# Antibody variants against ribosomal protein bS20

The target is bacterial small ribosomal subunit protein bS20: MANTHSAEKQNRKSQKNRTRNAHVMSTLRSSVRKFREAAASGNKDRTKQELAFAVRQIAKAASKGVIHKGQAARRISRLTKAATGAPQVQAKT

The starting antibody Fv, with its heavy (HC) and light (LC) chains each numbered sequentially: VH: EVQLVQSGAEVKKPGASVKVSCKASGYTYTYLAMHWVRQAPGQGLEWIGGIILAEGYPIYRRKFQGRVTMTADTSTSTVYMELSSLRSEDTAVYYCARSVENGLGYWGQGTLVTVSS VL: DVQVTQSPSSLSASVGDRVTITCRSSQSVNRSNYNNGLSWYLHKPGKAPQLLIYEVSNRASGVPDRFSGSGSGTDFTLTISSLQPEDFATYYCMQFYNKRLTFGQGTKVEIK

Predicted starting complex, target first:
Amino acid sequence: MANTHSAEKQNRKSQKNRTRNAHVMSTLRSSVRKFREAAASGNKDRTKQELAFAVRQIAKAASKGVIHKGQAARRISRLTKAATGAPQVQAKT
Amino acid sequence: EVQLVQSGAEVKKPGASVKVSCKASGYTYTYLAMHWVRQAPGQGLEWIGGIILAEGYPIYRRKFQGRVTMTADTSTSTVYMELSSLRSEDTAVYYCARSVENGLGYWGQGTLVTVSS
Amino acid sequence: DVQVTQSPSSLSASVGDRVTITCRSSQSVNRSNYNNGLSWYLHKPGKAPQLLIYEVSNRASGVPDRFSGSGSGTDFTLTISSLQPEDFATYYCMQFYNKRLTFGQGTKVEIK
């Protein structure tokens, strides 16, 4: 009885985790797609918003163990590299 | 103010490749896209593709898939378009342009590429 | 693939005339979606194209108020209320949709 209840609890936990991980990955993929769409369109403010959201989703996926921490850091670095780069020559004020 | 300065005119033989550069100066947000548009003599404007600089993520018009490569060097604020297996119908003025609000708000001066035997 | 068709292909007009150019797309424009927009350009030989109108009806910076854009769904119009000598050029509409751009075939505005 106790072993059967323990096995059932473990099964429900595993299935709950699989469902959550799928949702996290789906949200992450959607966020990257929206960033690419905004970036292609040239909507400056929207692109900043979508980039920030995508970065948060990558970080969240790493925090939840859905993707590896090192992989997440590399993806975030690539996505934000241009945003932290200096312009070649500053525009007039 | 953003300026887009392209490399000079090119003359190529059929079957060769050409690589055109576009350097952004002034203030540039490199996480936005740069697009390439051409106009052959007597023809209208034709979109070739674009690249999202933050990822180096290219988006090609299907017609050019397999013949075009777009790359970016964010350290120099320069994008490149390479077109291979050139034919006479690839003779055109090639423009880089930066997207702004679902439009192309900044344009390079154009690069004439002539393909002739 | 999105298809964008302009009408007419060319027209002749005099300085001071009202000019109307139409643009029809196979893909409906949804103004609430930044991944979907319609814009208008002016192009003269030997010069880069110039953005006139973005997001259907917004004039780009420095564009005179004689230029206006309108439309919805799949049908759009560029209007020049009083044609000036510098307006003789070829005009293009363009739809941005799902990261891809499609130009109309162009409308050449010539002096009568």

However plausible they seem, all structures and binding effects here are predictions, not measurements.

1. Would HC Y31G help or hurt the interaction with the target? It is predicted to help, and this variant becomes the parent, the design that further substitutions build on. The CDR-H1 tyrosine lies against target T47, K48 and A83, whereas glycine only grazes target A39 and A82. HC Y29 also leaves target K44. These losses do not explain the improvement.

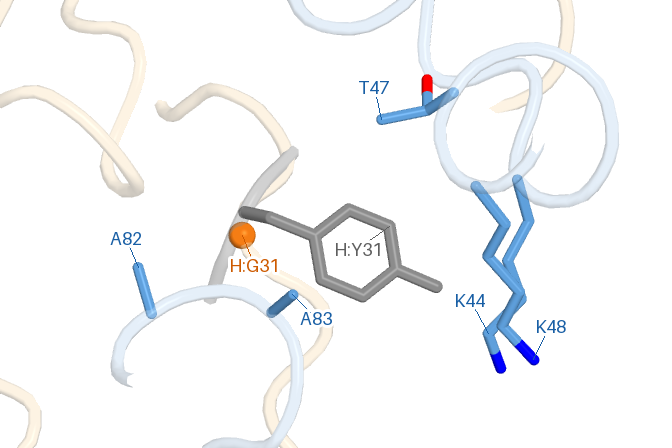
HC Y31G is shown with the old residue in gray, the new one in orange, and target K44, T47, K48, A82 and A83 in blue. The close-ups each come from a single predicted structure, whose polar contacts are dashed; the text goes by what most predictions agree on, which may be fewer bonds.

2. How does HC Y57W + LC N35Y affect recognition of the target? Predicted recognition suffers, so the parent stays. The CDR-H2 tryptophan rests on target R36 as tyrosine does, and LC Y35 in CDR-L1 makes fuller contact with target E37. However, HC A33 loses its packing against target A40, and HC E55 against target F35 and R36. The larger rings may disturb the fit nearby.

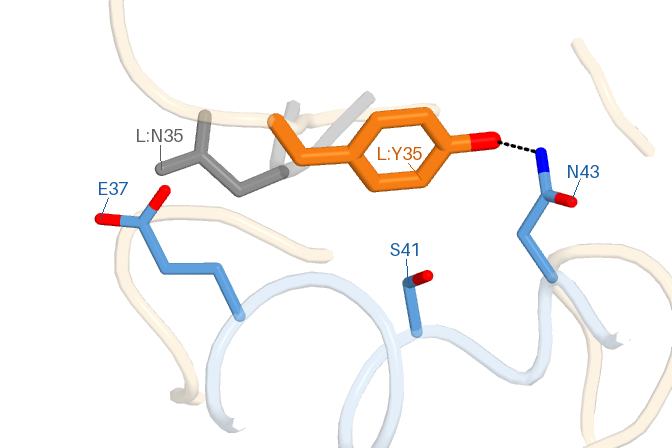
LC N35Y is shown with target E37, S41 and N43.

3. True or false: the LC F96R variant binds less tightly than the parent? True, it is predicted to bind far less tightly and is dropped. The CDR-L3 phenylalanine covers target A40 and S41, while the arginine variant has no reliable binding arrangement. A long, charged side chain is probably hard to bury against such small, uncharged residues.

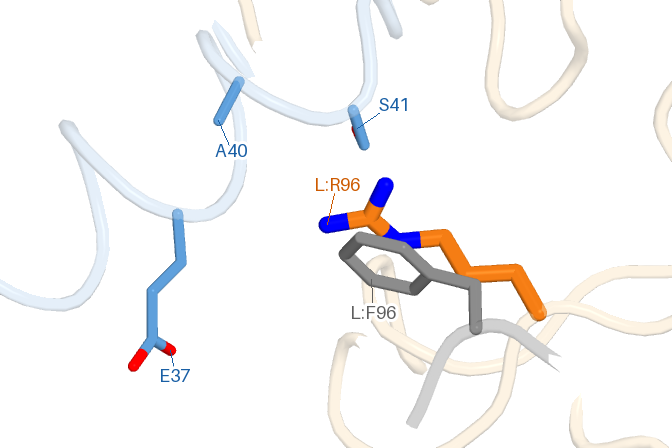
LC F96R is shown with target E37, A40 and S41.

4. Could HC E55F + LC F96H cost the binder some of its grip? Yes, the modelled grip loosens, and the parent is kept. HC F55 in CDR-H2 reaches target L79 and A82 but gives up the salt bridge to target R36. LC H96 keeps no lasting hold on target A40 or S41. The binder also shifts, breaking the backbone hydrogen bond between HC A33 and target A39. Either substitution could be responsible.

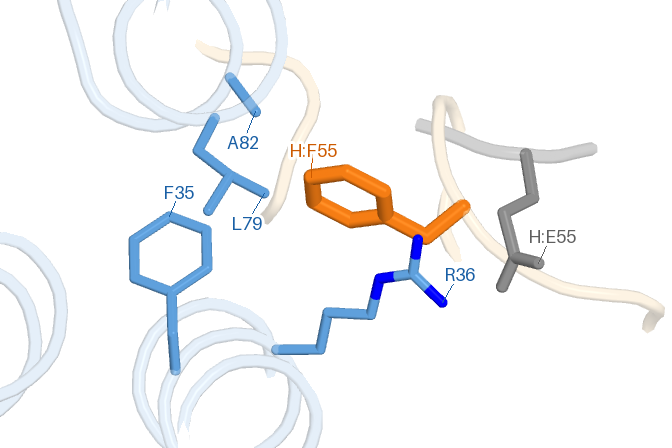
HC E55F is shown with target F35, R36, L79 and A82, with the old binder overlaid on the new pose.

5. Where does the HC G103S variant land relative to the parent? It is predicted to be on par and is not carried forward. Glycine and serine at this CDR-H3 position both just brush target S41, so there seems to be room for a small side chain but little for it to do.

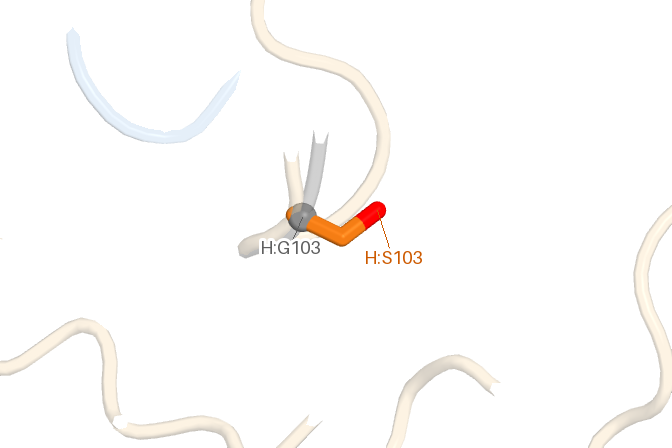
HC G103S is shown with no target residue near enough to draw.

6. Would HC Y57F + LC L101F help or hurt the interaction? The pair is predicted to help, making this the new parent. HC F57 still lies against target R36, a contact that needs no hydroxyl. In CDR-L3, LC F101 lightly touches target A40, where leucine has no stable contact. It may fill spare space, though this variant cannot separate the two effects. Meanwhile, LC Y34 loses its packing against target E37 and A38.

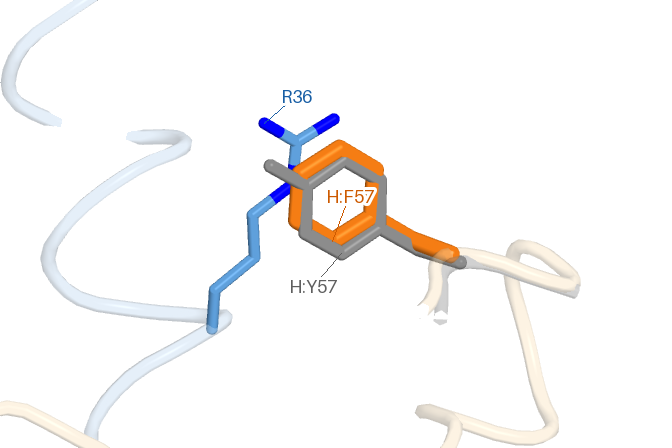
HC Y57F is shown with target R36.

7. What does HC G31Y + HC N102T do to recognition? Predicted recognition improves, and both substitutions pass into the parent. Where glycine only skims the surface, the restored tyrosine nestles against target K44, T47, L51 and A82. HC T102 in CDR-H3 keeps asparagine's backbone hydrogen bond to target S41, and LC Y34 regains target E37 and A38. Since removing HC Y31 helps in variant 1, either the ring fits better in this setting or threonine supplies the gain.

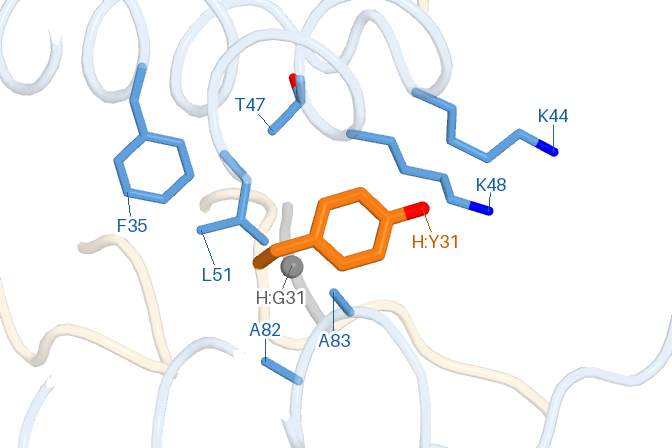
HC G31Y is shown with target residues including K44, T47, L51 and A82.

8. True or false: HC A33K + HC F57Y weakens binding? True, predicted binding is much weaker, and the parent stands. In the parent, HC A33 in CDR-H1 bonds backbone to backbone with target A39, and HC F57 meets target R36. The variant cannot be placed on the target with confidence. Earlier parents accommodate HC Y57, so the likelier cause is a charged lysine where the backbones come so close.

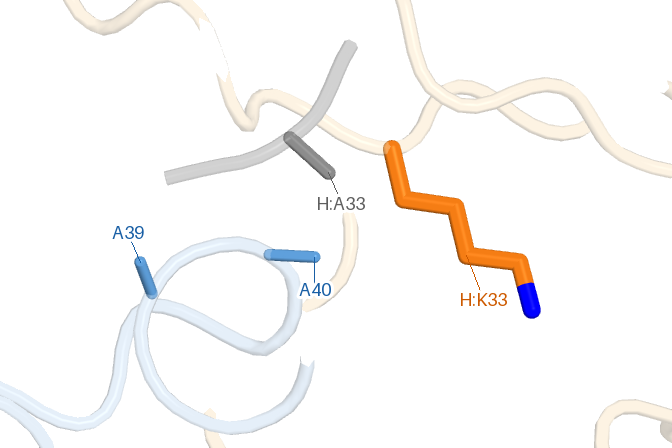
HC A33K is shown with target A39 and A40.

9. Could LC F96G cost the binder some grip? Yes, the computed grip loosens sharply, and the variant is set aside. Glycine removes the ring that spans target E37, A40 and S41, and no dependable complex emerges. The loss probably leaves a hollow against this target helix.

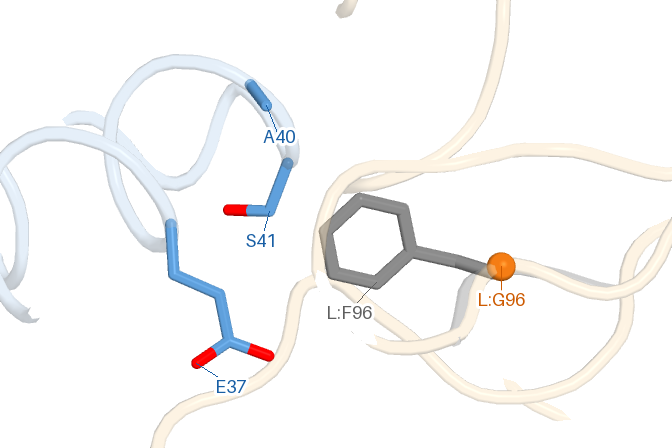
LC F96G is shown with target E37, A40 and S41, with the variant overlaid on the parent's pose.

10. Where does HC V100Y + LC K99E land relative to the parent? It is predicted to land below, so neither substitution is kept. In CDR-H3, tyrosine touches target S41 and G42 as faintly as valine does. In CDR-L3, lysine lies along target R36 and E37, but glutamate retains only the latter. Placing two negative charges together may account for the decline.

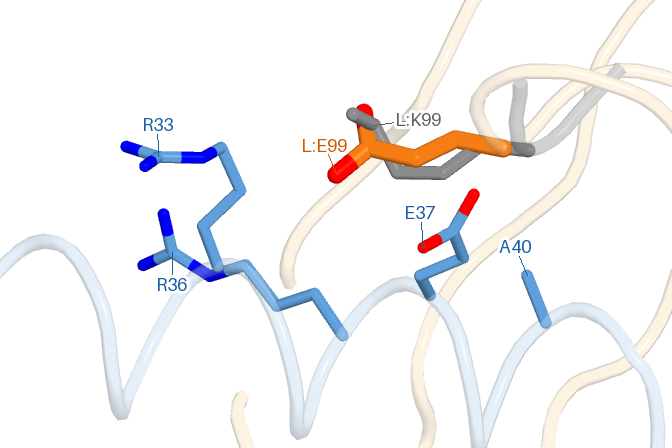
LC K99E is shown with target R33, R36, E37 and A40.

11. Would HC A33V + HC E55D help or hurt? The pair is expected to hurt and is dropped. HC V33 lacks alanine's backbone bond to target A39, and HC H35 and HC S99 lose their hydrogen bonds to the backbone of target A40. Valine branches close to the main chain and may hold the helix away. The shorter HC D55 also keeps the salt bridge to target R36 but loses the one to target R75.

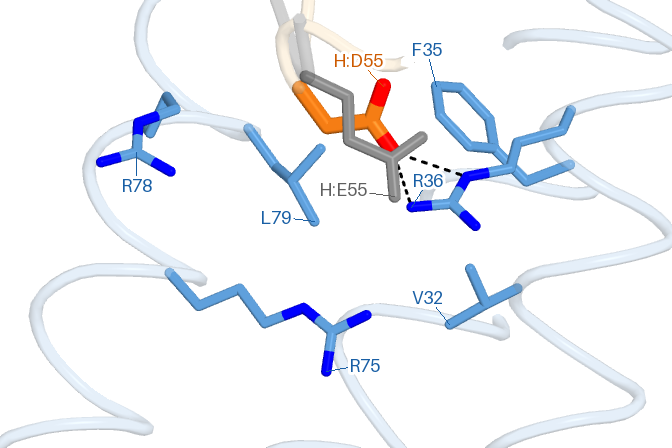
HC E55D is shown with target residues including F35, R36, R75 and R78.

12. How well is the target recognised after HC E55Y + LC F96Y? Predicted recognition suffers badly, leaving the parent in place. HC Y55 lacks the charge that pairs with target R36 and R75, and LC Y96 adds a hydroxyl to the ring facing target E37, A40 and S41. Either could matter, but there is no trustworthy structure in which to inspect the new contacts.

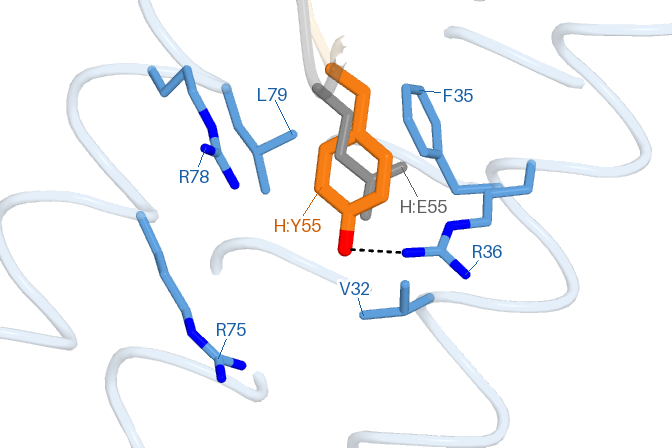
HC E55Y is shown with target residues including F35, R36, R75 and R78.

13. True or false: the LC N33G + LC Y34G variant binds less tightly than the parent? False; predicted binding is roughly equal, and the parent is retained. CDR-L1 gives up its hydrogen bonds to target A38 and R46, along with all of the tyrosine's packing. New contacts, from HC E101 to target S41 and from LC K99 to target E37 and A40, may compensate, or these loop residues may contribute little.

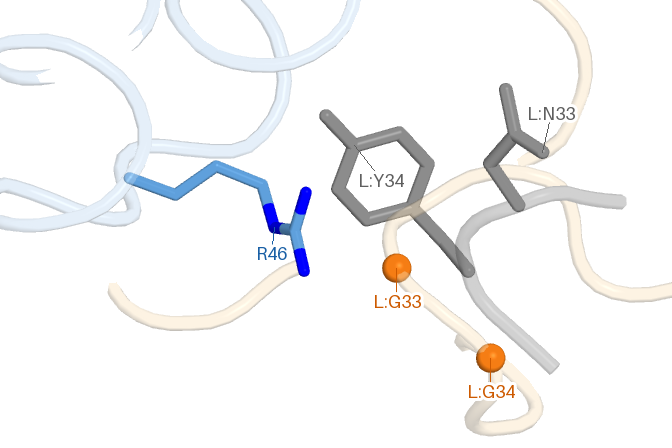
LC N33G + LC Y34G is shown with target R46, with the old binder overlaid on the new pose.

14. Could HC Y27F + HC Y29E loosen the binder's grip? No, the modelled grip stays about as before, and the parent is unchanged. In CDR-H1, HC F27 loses tyrosine's contact with target V89, while HC E29 stays against target K44 and adds a salt bridge to it. Such bridges often yield little when water competes for the charges, which may apply here.

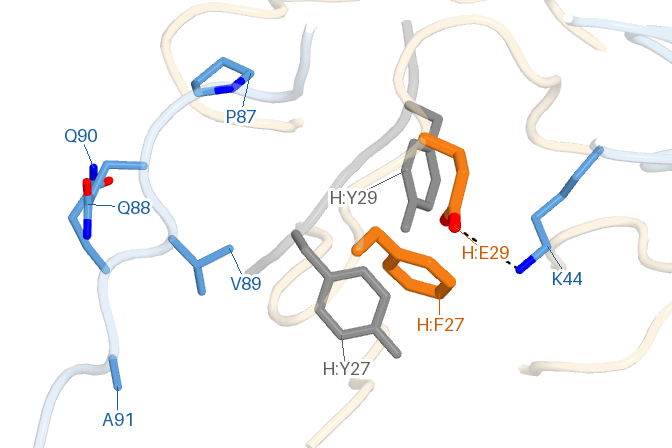
HC Y27F + HC Y29E is shown with target K44 and P87 through A91.

15. Where does HC A33M + LC N33D land relative to the parent? It is predicted to be level and does not replace it. HC M33 preserves the backbone bond to target A39 and leans on target A40, while LC D33 loses the hydrogen bond to target R46. Methionine is uncharged, unlike lysine, and unbranched, unlike valine, which may explain why it fits.

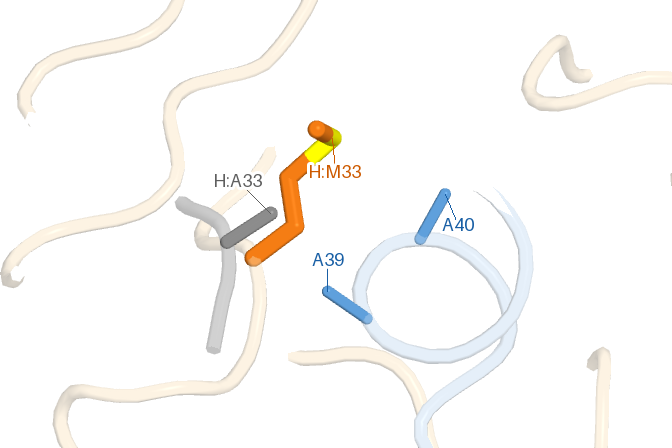
HC A33M is shown with target A39 and A40.

16. Would LC N33Q + LC F96V help or hurt the interaction? The pair is predicted to hurt, so the parent remains. Glutamine loses the bond to target R46, and valine only grazes target S41, where phenylalanine also covers target E37 and A40. The binder moves, and HC A33 loses its bond to target A39. Since other variants tolerate replacing LC N33, the missing ring is the likelier cause.

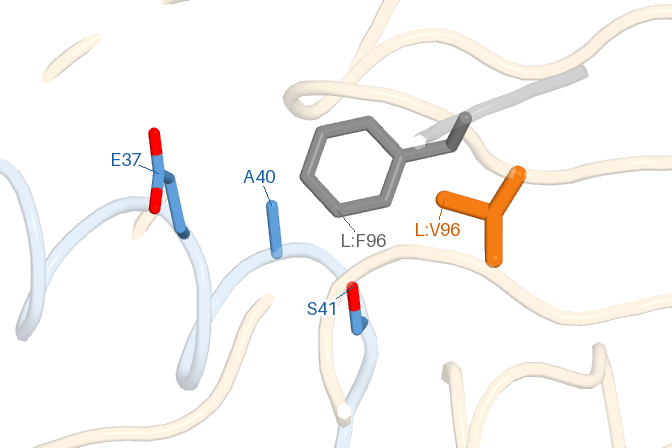
LC F96V is shown with target E37, A40 and S41.

17. What is the effect of HC I52W + LC F96V on recognition? Predicted recognition falls steeply, and the variant is discarded. In the parent, HC I52 in CDR-H2 fits against target F35, R36 and A39, along the helix that LC F96 also contacts. The variant finds no convincing position on the target. The drop exceeds that of variant 16, which shares LC V96, suggesting that tryptophan adds crowding.

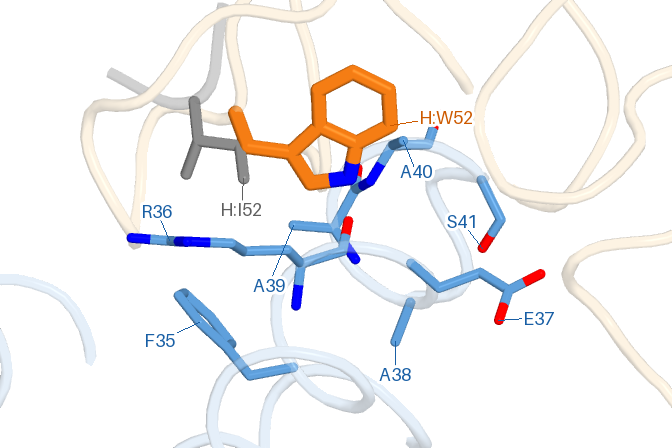
HC I52W is shown with target F35 through S41, with the variant overlaid on the parent's pose.

18. True or false: HC F57Y weakens binding relative to the parent? False; computed binding is about equal, and the parent stays. Either ring rests against target R36, so the hydroxyl seems unimportant. This points to LC L101F as the more likely source of the gain in variant 6.

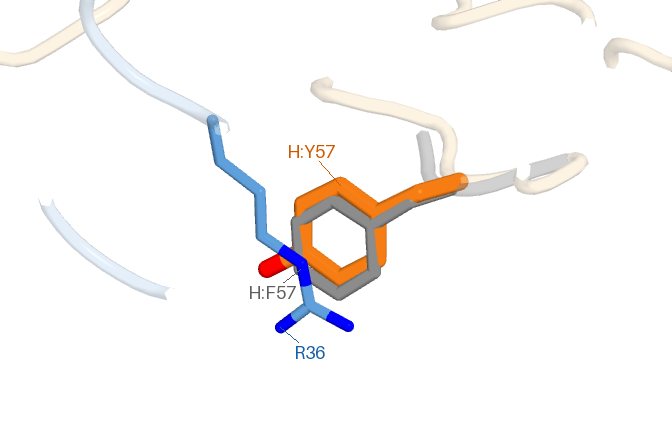
HC F57Y is shown with target R36.

The best design overall is variant 7: VH: EVQLVQSGAEVKKPGASVKVSCKASGYTYTYLAMHWVRQAPGQGLEWIGGIILAEGFPIYRRKFQGRVTMTADTSTSTVYMELSSLRSEDTAVYYCARSVETGLGYWGQGTLVTVSS VL: DVQVTQSPSSLSASVGDRVTITCRSSQSVNRSNYNNGLSWYLHKPGKAPQLLIYEVSNRASGVPDRFSGSGSGTDFTLTISSLQPEDFATYYCMQFYNKRFTFGQGTKVEIK

It differs from the start by HC Y57F + HC N102T + LC L101F and ranks far above it in the predictions, although its modelled interface is only moderately certain.

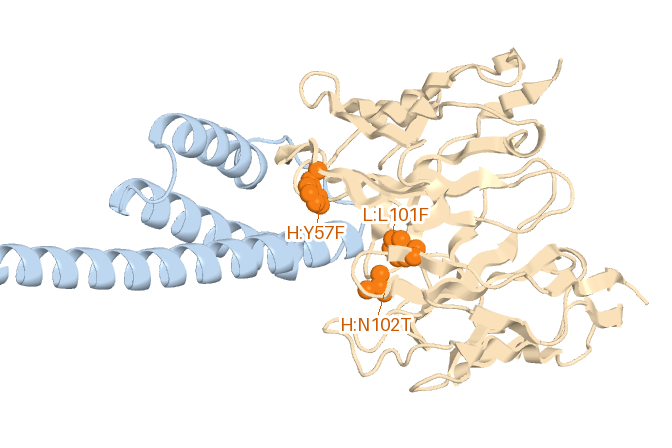
The whole final complex is shown with the target in pale blue, the binder in pale orange, and side chains that differ from the start as orange spheres.

What does this target want from a binder? The predictions favor a close fit around target F35 through S41. The clearest requirement is phenylalanine at LC 96: arginine or glycine alone is very costly, and every pair that replaces it also ranks lower. Phenylalanine at LC 101 probably helps beside target A40. The best design also holds the target backbone through HC A33, HC H35, HC S99 and HC T102. At HC 33, alanine or methionine suits that close approach, whereas variants with lysine or valine fare worse.

Around target R36 and E37, the predictions favor isoleucine at HC 52, glutamate at HC 55 to reach both target R36 and R75, phenylalanine or tyrosine at HC 57, and lysine over glutamate at LC 99. Most of these preferences come from paired substitutions and remain tentative. HC 27, HC 29, HC 103, LC 33 and LC 34 appear more forgiving, and the evidence at HC 31 is mixed. The changes to avoid, by these predictions, are those that crowd the target helix, leave a gap against it or bury a charge beside target A39 and A40.